Designing a nanobody against a DUF7684 protein

The target is a DUF7684 domain-containing protein from Planctomycetota, possibly a single domain of it. Its site combines helical surface with a neighbouring loop, and mixes aromatic, small and acidic side chains.

Target sequence: MRLIAQQGDRRFWFLRLKPPYDTAIPDFGTPFVAIVLACDPTIAPDIQAAISAELVAKDCRYVLAWGVDSSSWDDSVDWAFIATDPEFNPPNDRMVMTTCHDNETIDDVICFALRSTNFGLHKSHDYLALMIGNSSEIESDVLSAIRSKLITP

Starting nanobody: QVKLEESGGGSVQTGGSLRLTCAASGRTDSLDLMGWFRQAPGKEREFVSGIETRFGYTGYADSVKGRFTISRDNAKNTVDLQMNSLKPEDTAIYYCAANPNWGGRLKRDEIEYWGQGTQVTVSS

Predicted structure:
Amino acid sequence: MRLIAQQGDRRFWFLRLKPPYDTAIPDFGTPFVAIVLACDPTIAPDIQAAISAELVAKDCRYVLAWGVDSSSWDDSVDWAFIATDPEFNPPNDRMVMTTCHDNETIDDVICFALRSTNFGLHKSHDYLALMIGNSSEIESDVLSAIRSKLITP
Amino acid sequence: QVKLEESGGGSVQTGGSLRLTCAASGRTDSLDLMGWFRQAPGKEREFVSGIETRFGYTGYADSVKGRFTISRDNAKNTVDLQMNSLKPEDTAIYYCAANPNWGGRLKRDEIEYWGQGTQVTVSS
């Protein structure tokens, strides 16, 4: 995982997960936002679940899903939160927000993430661009989009 | 309509194992949650274990965690409860439970479908 940009109290990180998807997501120690870049159309649902559960367990508060079957990532994260209670009935006060971005550019998703920094957080925020699978073109586009929007052109 | 049918109950000595199966039939493509509850004589029906059917998220009551394992076979529309290291306190009627779509939960008062139950007896 690497820090790709910082602006004030906001830090933007990049992590690529690749098969067999056994790399751990870092614990930031504070609530964070995840931008899930789905680049693997063959990922198994139980592997999606393991990744989603790790995001929730590490205090992810918002997931923006983009890419292949992005709505399935919303669903997987929603169920990961529900499953934090063994009876599937968690309290409402710690919900994870999810959005899918099927018809948006990477730039649009990054802009949306920047506007979402006020989901109950009043201090510096960590933003994780989490790539699921491999695409050098998408990786380059994400890094360029984040850097262009945080660092004055 | 959904019908739930339990099997695999019976009697076993302390430390033994049993495997319960719940077979779902009917409009099963709408079931998001399946699970098991149990009711001992003179007690209220209590949650044992549940599974979310698409992604495989599981939950367990504290009293059975580490001893019981829930699993689902989507092709057969079955949910199994493997019960190991059984104790006399596990003696109960075990009920399969299911809810459609995400709006339902495995909360006893919100369960839409119940099986008829299968007896599990664990002797000392």

Residues are numbered sequentially along each chain, not by an antibody scheme. Every structure and binding outcome here is computed, not measured.

The target's helices present Pro45, Ala49, Asp75, Ser76, Trp79 and Ala83, among others, and its loop presents Pro86, Glu87, Phe88 and Asn89. The nanobody meets them with its three binding loops, CDR1 to CDR3, and framework Phe47. Each candidate makes one or more swaps in the incumbent, the best design so far.

Would G50V+W102N outcompete the starting nanobody? Prediction: plausibly not; they look evenly matched. In CDR2, Gly50 only grazes the target's Phe88, while valine rests against it. In CDR3, asparagine gives up Trp102's contacts with the target's Trp79 and Ile82. Either both swaps matter little or they cancel, and neither is kept.

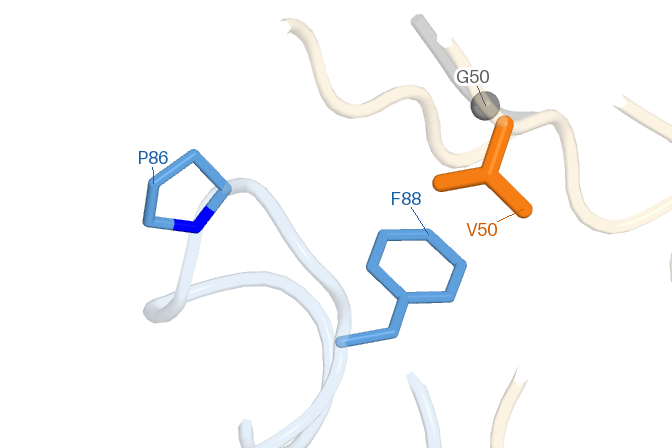
G50V beside the target's Pro86 and Phe88, with the old side chain gray, the new one orange and target residues blue. The close-ups each come from a single predicted structure, whose polar contacts are dashed; a bond that most other predictions lack is treated as absent in the text.

Does L33V improve, impair or maintain binding? Prediction: it likely maintains it. Leu33 in CDR1 spans the target's Trp79 and Phe88, whereas the shorter valine reaches only Phe88. Its contact with Trp79 therefore seems dispensable, but with nothing gained, leucine stays.

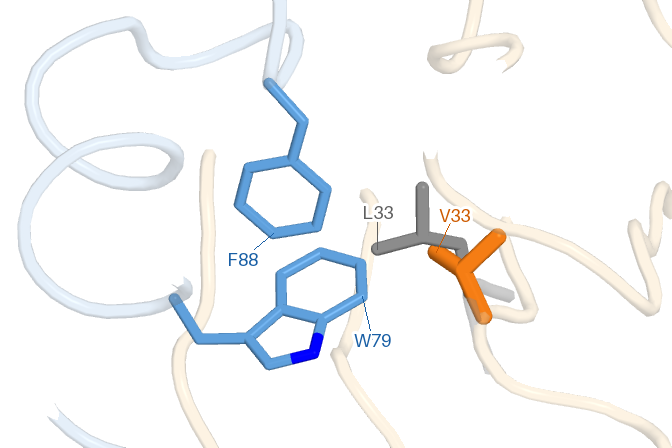
L33V with the target's Trp79 and Phe88.

Does F55D make the nanobody a weaker binder? Prediction: yes, a much weaker one. Phe55 in CDR2 lies across the target's Pro45, Asp75, Ser76 and Trp79. With aspartate there, the model cannot place the nanobody reliably. Losing the ring and putting a negative charge near the target's Asp75 could both contribute.

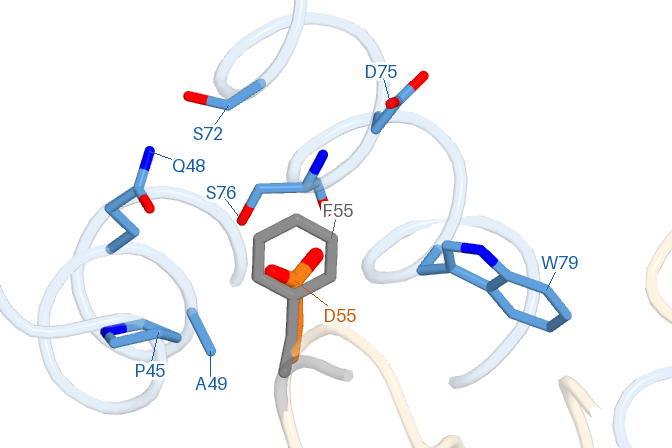
F55D laid onto the earlier pose, near the target's Pro45, Asp75, Ser76 and Trp79.

How does G59S rate as a modification? Prediction: very harmful, most likely. Gly59 in CDR2 just brushes the target's Pro86 and Phe88. Serine presses against both and hydrogen bonds to the backbone of the target's Asp85 and Pro86, while the nanobody's Asp32 loses touch with Trp79. The new bonds may come at the price of shifting the whole nanobody.

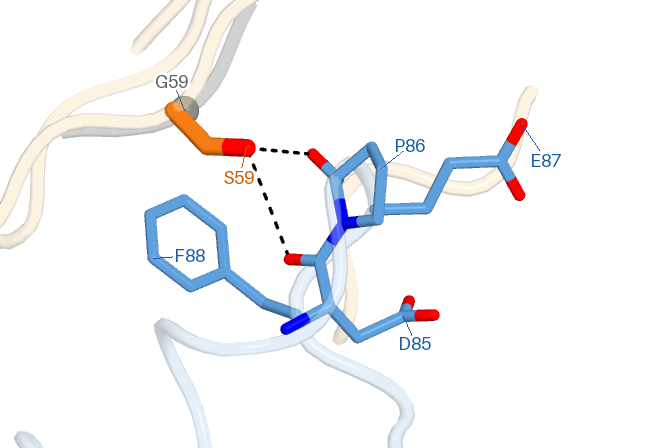
G59S beside the target's loop from Asp85 to Phe88.

Would G59A leave the nanobody binding any differently? Prediction: yes, far more weakly. Alanine also sits against the target's Pro86 and Phe88, and again the nanobody's Asp32 comes away from Trp79. Since even a methyl group is costly, this position probably needs glycine's small size or its backbone freedom.

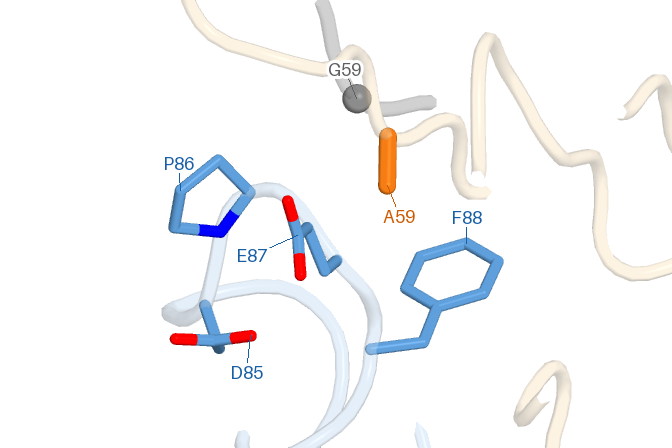
G59A with the target's Asp85, Pro86, Glu87 and Phe88.

Is D32S+F55W worth making? Prediction: probably not; binding is expected to fall. Serine in CDR1 drops Asp32's contact with the target's Trp79. Tryptophan keeps Phe55's partners, reaches the target's Ala49 and Ser72, and hydrogen bonds to Gln48, but the nanobody's Arg54 loses its salt bridge to Asp75. The larger ring may disturb that pairing, though the two swaps cannot be judged separately.

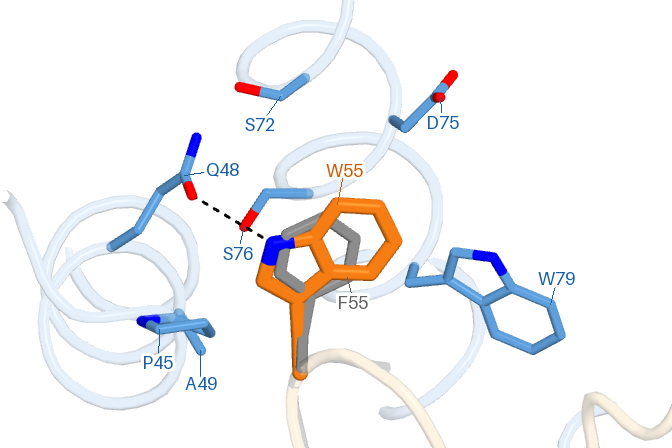
F55W among target residues including Pro45, Gln48, Ser72, Asp75 and Trp79.

Would F55S outcompete the incumbent? Prediction: no, plausibly it would lose by a wide margin. As with aspartate, no dependable bound arrangement emerges. Serine is uncharged, so repulsion cannot be the whole story at this position. The likelier common cause is the missing ring over the target's Pro45 and Trp79.

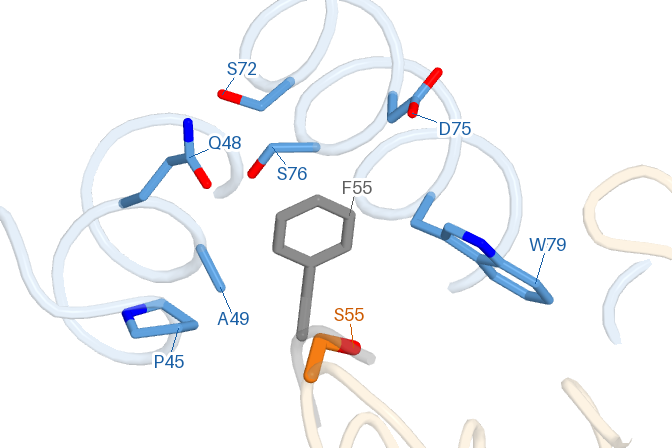
F55S laid onto the earlier pose, near the target's Pro45, Asp75, Ser76 and Trp79.

Does W102M improve, impair or maintain binding? Prediction: it likely maintains it. Methionine makes no lasting contact where Trp102 meets the target's Trp79 and Ile82, and the nanobody's Tyr57 sits less snugly against Ser76. Together with the earlier asparagine, this suggests that the large CDR3 ring contributes little. The incumbent stands.

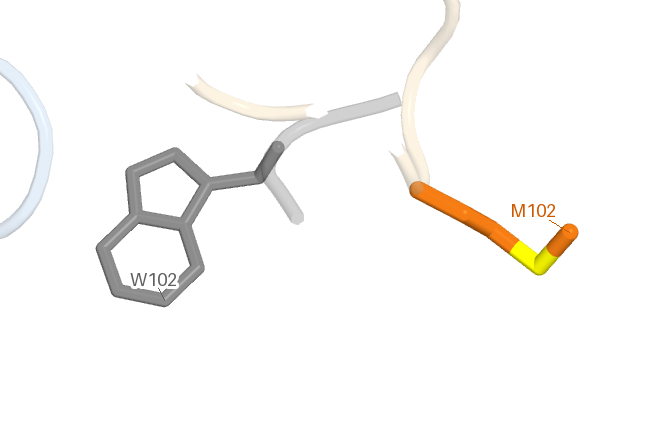
W102M, with the old binder laid onto the new pose and no target residue close enough to draw.

Does D32Q+E52Q make the nanobody a weaker binder? Prediction: not weaker; stronger, in fact. Both glutamines, in CDR1 and CDR2, lie against the target's Trp79 as the acids did. The nanobody's Trp102 picks up Asp78, and its Tyr57 eases off Ser76 while keeping the hydrogen bonds. These small shifts explain little; shedding negative charge near the target's Asp75 and Asp78 is a plausible reason. The pair shares the credit, and this candidate becomes the incumbent.

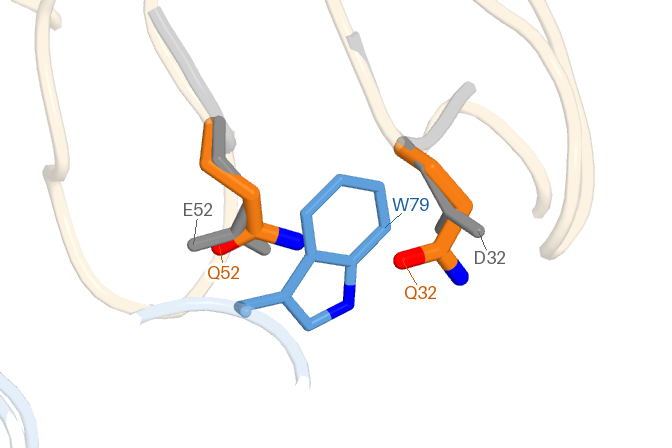
D32Q+E52Q around the target's Trp79.

How does L33F+G50L rate as a modification? Prediction: very harmful, most likely. The model finds no convincing way to seat this candidate. Leu33 and Gly50 both face the target's Phe88, so enlarging them together may overfill the space around that ring, although either swap alone could be responsible.

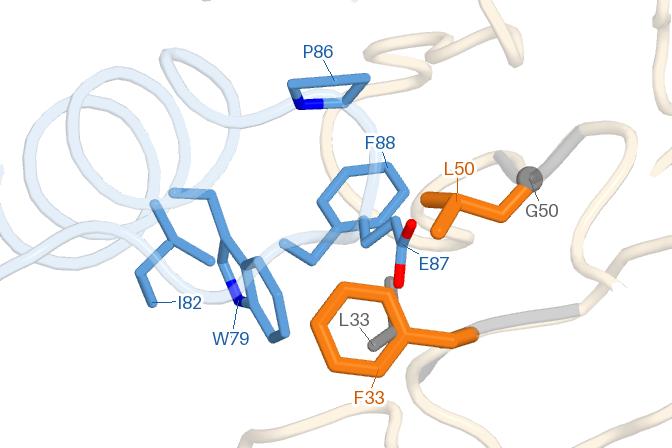
L33F+G50L laid onto the earlier pose, near the target's Trp79, Pro86 and Phe88.

Would Q52M+R54L leave the nanobody binding any differently? Prediction: yes, far more weakly. Methionine keeps Gln52's contact with the target's Trp79. Leucine, also in CDR2, trades Arg54's salt bridge with Asp75 for a nonpolar contact with Pro45, and the nanobody's Trp102 leaves Asp78. The lost charge pair is the natural suspect, though it is not tested alone.

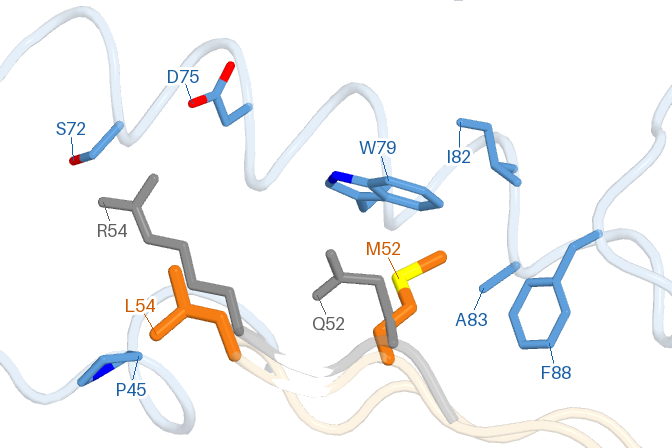
Q52M+R54L with target residues including Pro45, Asp75 and Trp79.

Is L33S+G50I worth making? Prediction: probably not; binding is expected to drop. Serine touches the target's Phe88 but no longer Trp79. Isoleucine and the nanobody's Gln52 now meet Phe88, while its Leu106 loses that ring. Since valine at 33 also gives up Trp79 without predicted cost, serine's polarity or the rearrangement around Phe88 is a better guess at the cause.

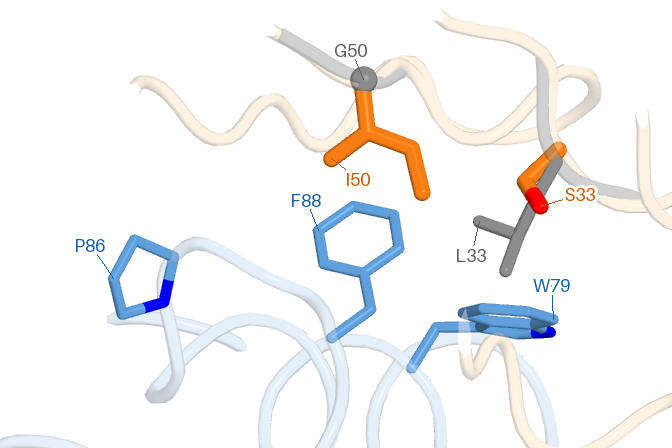
L33S+G50I with the target's Trp79, Pro86 and Phe88.

Would R105P outcompete the incumbent? Prediction: plausibly not; the two look level. Proline in CDR3 lies against the target's Asn89 as arginine does, while the nanobody's Trp102 slips off Asp78 and Trp79. Neither the charge at 105 nor those tryptophan contacts seem essential here. Arginine stays.

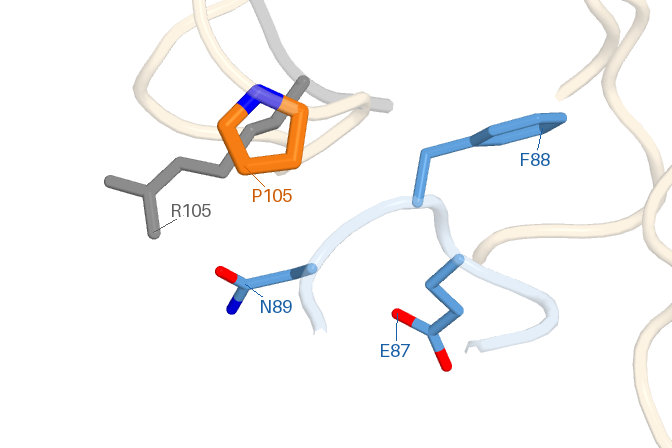
R105P beside the target's Glu87, Phe88 and Asn89.

Does Y57R+G59L improve, impair or maintain binding? Prediction: it likely impairs it severely. Tyr57 in CDR2 covers the target's Ala49, Trp79, Ala80 and Ala83, and hydrogen bonds to Ser76 and to the backbone of Ala49 and Ser76. The candidate has no reliable placement at all. Arginine seems ill suited to that largely nonpolar patch, but leucine in place of the sensitive Gly59 might be enough by itself.

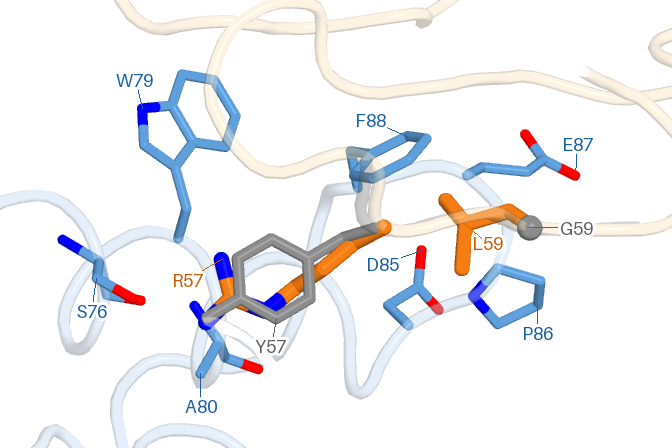
Y57R+G59L laid onto the earlier pose, near the target's Ser76, Trp79, Ala80, Pro86 and Phe88.

Does Y57W make the nanobody a weaker binder? Prediction: yes, considerably weaker. Tryptophan covers the same patch and extends to the target's Ala53 and Phe88, but tyrosine's hydrogen bonds vanish. The nanobody's Phe55 gains Ala49, while its Gln32 leaves Trp79 and its Phe47 leaves Pro86. Extra ring surface apparently cannot replace a well-fitted ring with an anchoring hydroxyl.

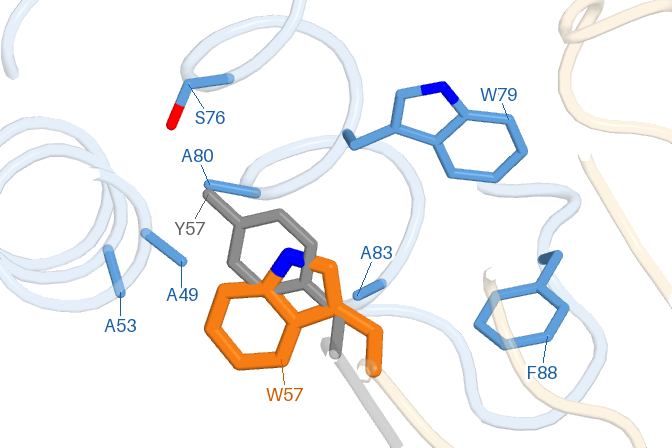
Y57W among target residues including Ala49, Ala53, Ser76, Trp79 and Phe88.

How does R54P+F55Y rate as a modification? Prediction: strongly harmful, most likely. Tyrosine retains Phe55's contacts and adds a hydrogen bond to the backbone of the target's Ser72. Proline merely skims Pro45, and the salt bridge to Asp75 is gone. This again points toward Arg54, although proline may also bend CDR2 and tyrosine's own effect is unknown.

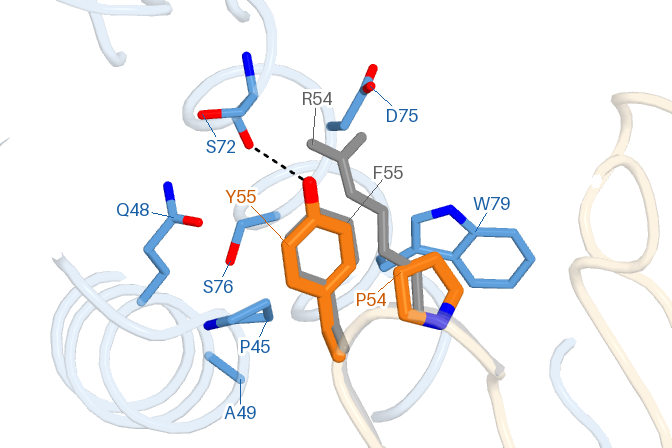
R54P+F55Y with target residues including Pro45, Ser72, Asp75 and Trp79.

Would Q52V+W102Y leave the nanobody binding any differently? Prediction: yes, more weakly. Valine still meets the target's Trp79, and tyrosine keeps Trp79 and Ile82 but not Asp78. The nanobody's Phe47 gains Phe88, and its Phe55 gains Ala49. The contacts do not explain the decline, though the tolerance of position 102 so far casts some suspicion on valine.

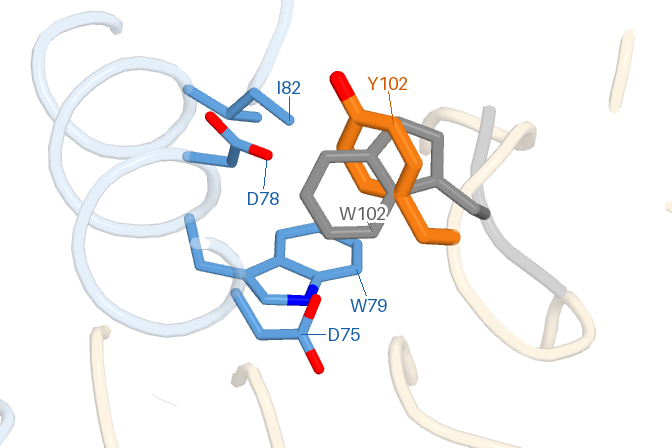
W102Y with the target's Asp75, Asp78, Trp79 and Ile82.

Is L106M worth making? Prediction: probably, yes; a gain in binding is expected. Leu106 in CDR3 touches only the target's Phe88. Methionine keeps that contact, adds Glu87 and forms a backbone-to-backbone hydrogen bond with it. The side chain does not make that bond itself, so its unbranched, flexible shape presumably lets the two loops settle closer. This candidate becomes the incumbent.

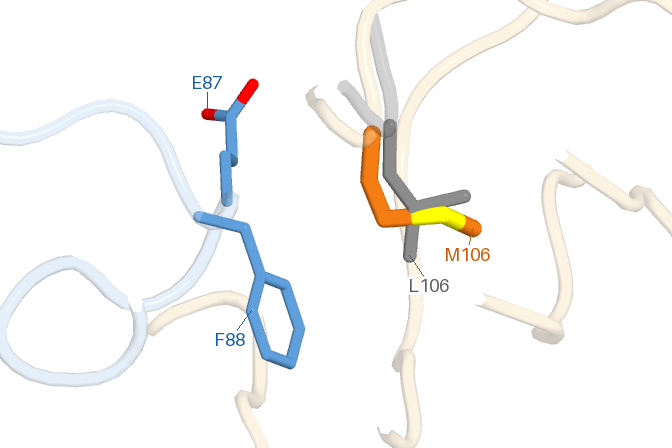
L106M beside the target's Glu87 and Phe88.

The best design overall carries D32Q+E52Q+L106M and is predicted to bind far better than the start. In its confidently modelled interface, the nanobody's Lys107 also forms a salt bridge with the target's Glu87, and its Arg105 touches Phe88 and hydrogen bonds to Asn89.

Final nanobody: QVKLEESGGGSVQTGGSLRLTCAASGRTDSLQLMGWFRQAPGKEREFVSGIQTRFGYTGYADSVKGRFTISRDNAKNTVDLQMNSLKPEDTAIYYCAANPNWGGRMKRDEIEYWGQGTQVTVSS

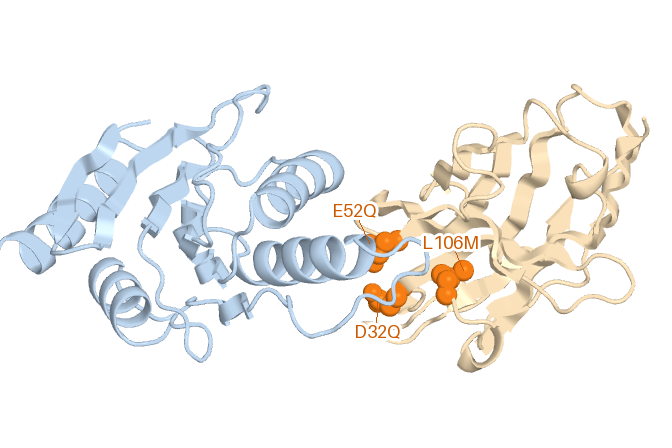
The whole final complex, with the target pale blue, the nanobody pale orange and side chains that differ from the start as orange spheres.

What does this target want from a binder? The predictions favor a closely fitted CDR2: phenylalanine at 55 over the target's Pro45 and Trp79, tyrosine at 57 bonding to Ala49 and Ser76, and glycine at 59 beside the target's loop. They also favor keeping Arg54 paired with the target's Asp75, although that evidence comes only from combined swaps. Around the target's Trp79 they prefer the glutamine pair at 32 and 52 to the acids, and against Glu87 and Phe88 they prefer methionine at 106. Positions 102 and 105 look more forgiving, and 33 accepts leucine or valine.

The predictions argue against small polar residues at 55, tryptophan at 57, any side chain at 59, and enlarging 33 and 50 together. Several candidates add contacts or hydrogen bonds and still lose predicted binding, so a new contact seems most useful when it leaves the CDR2 anchors in place.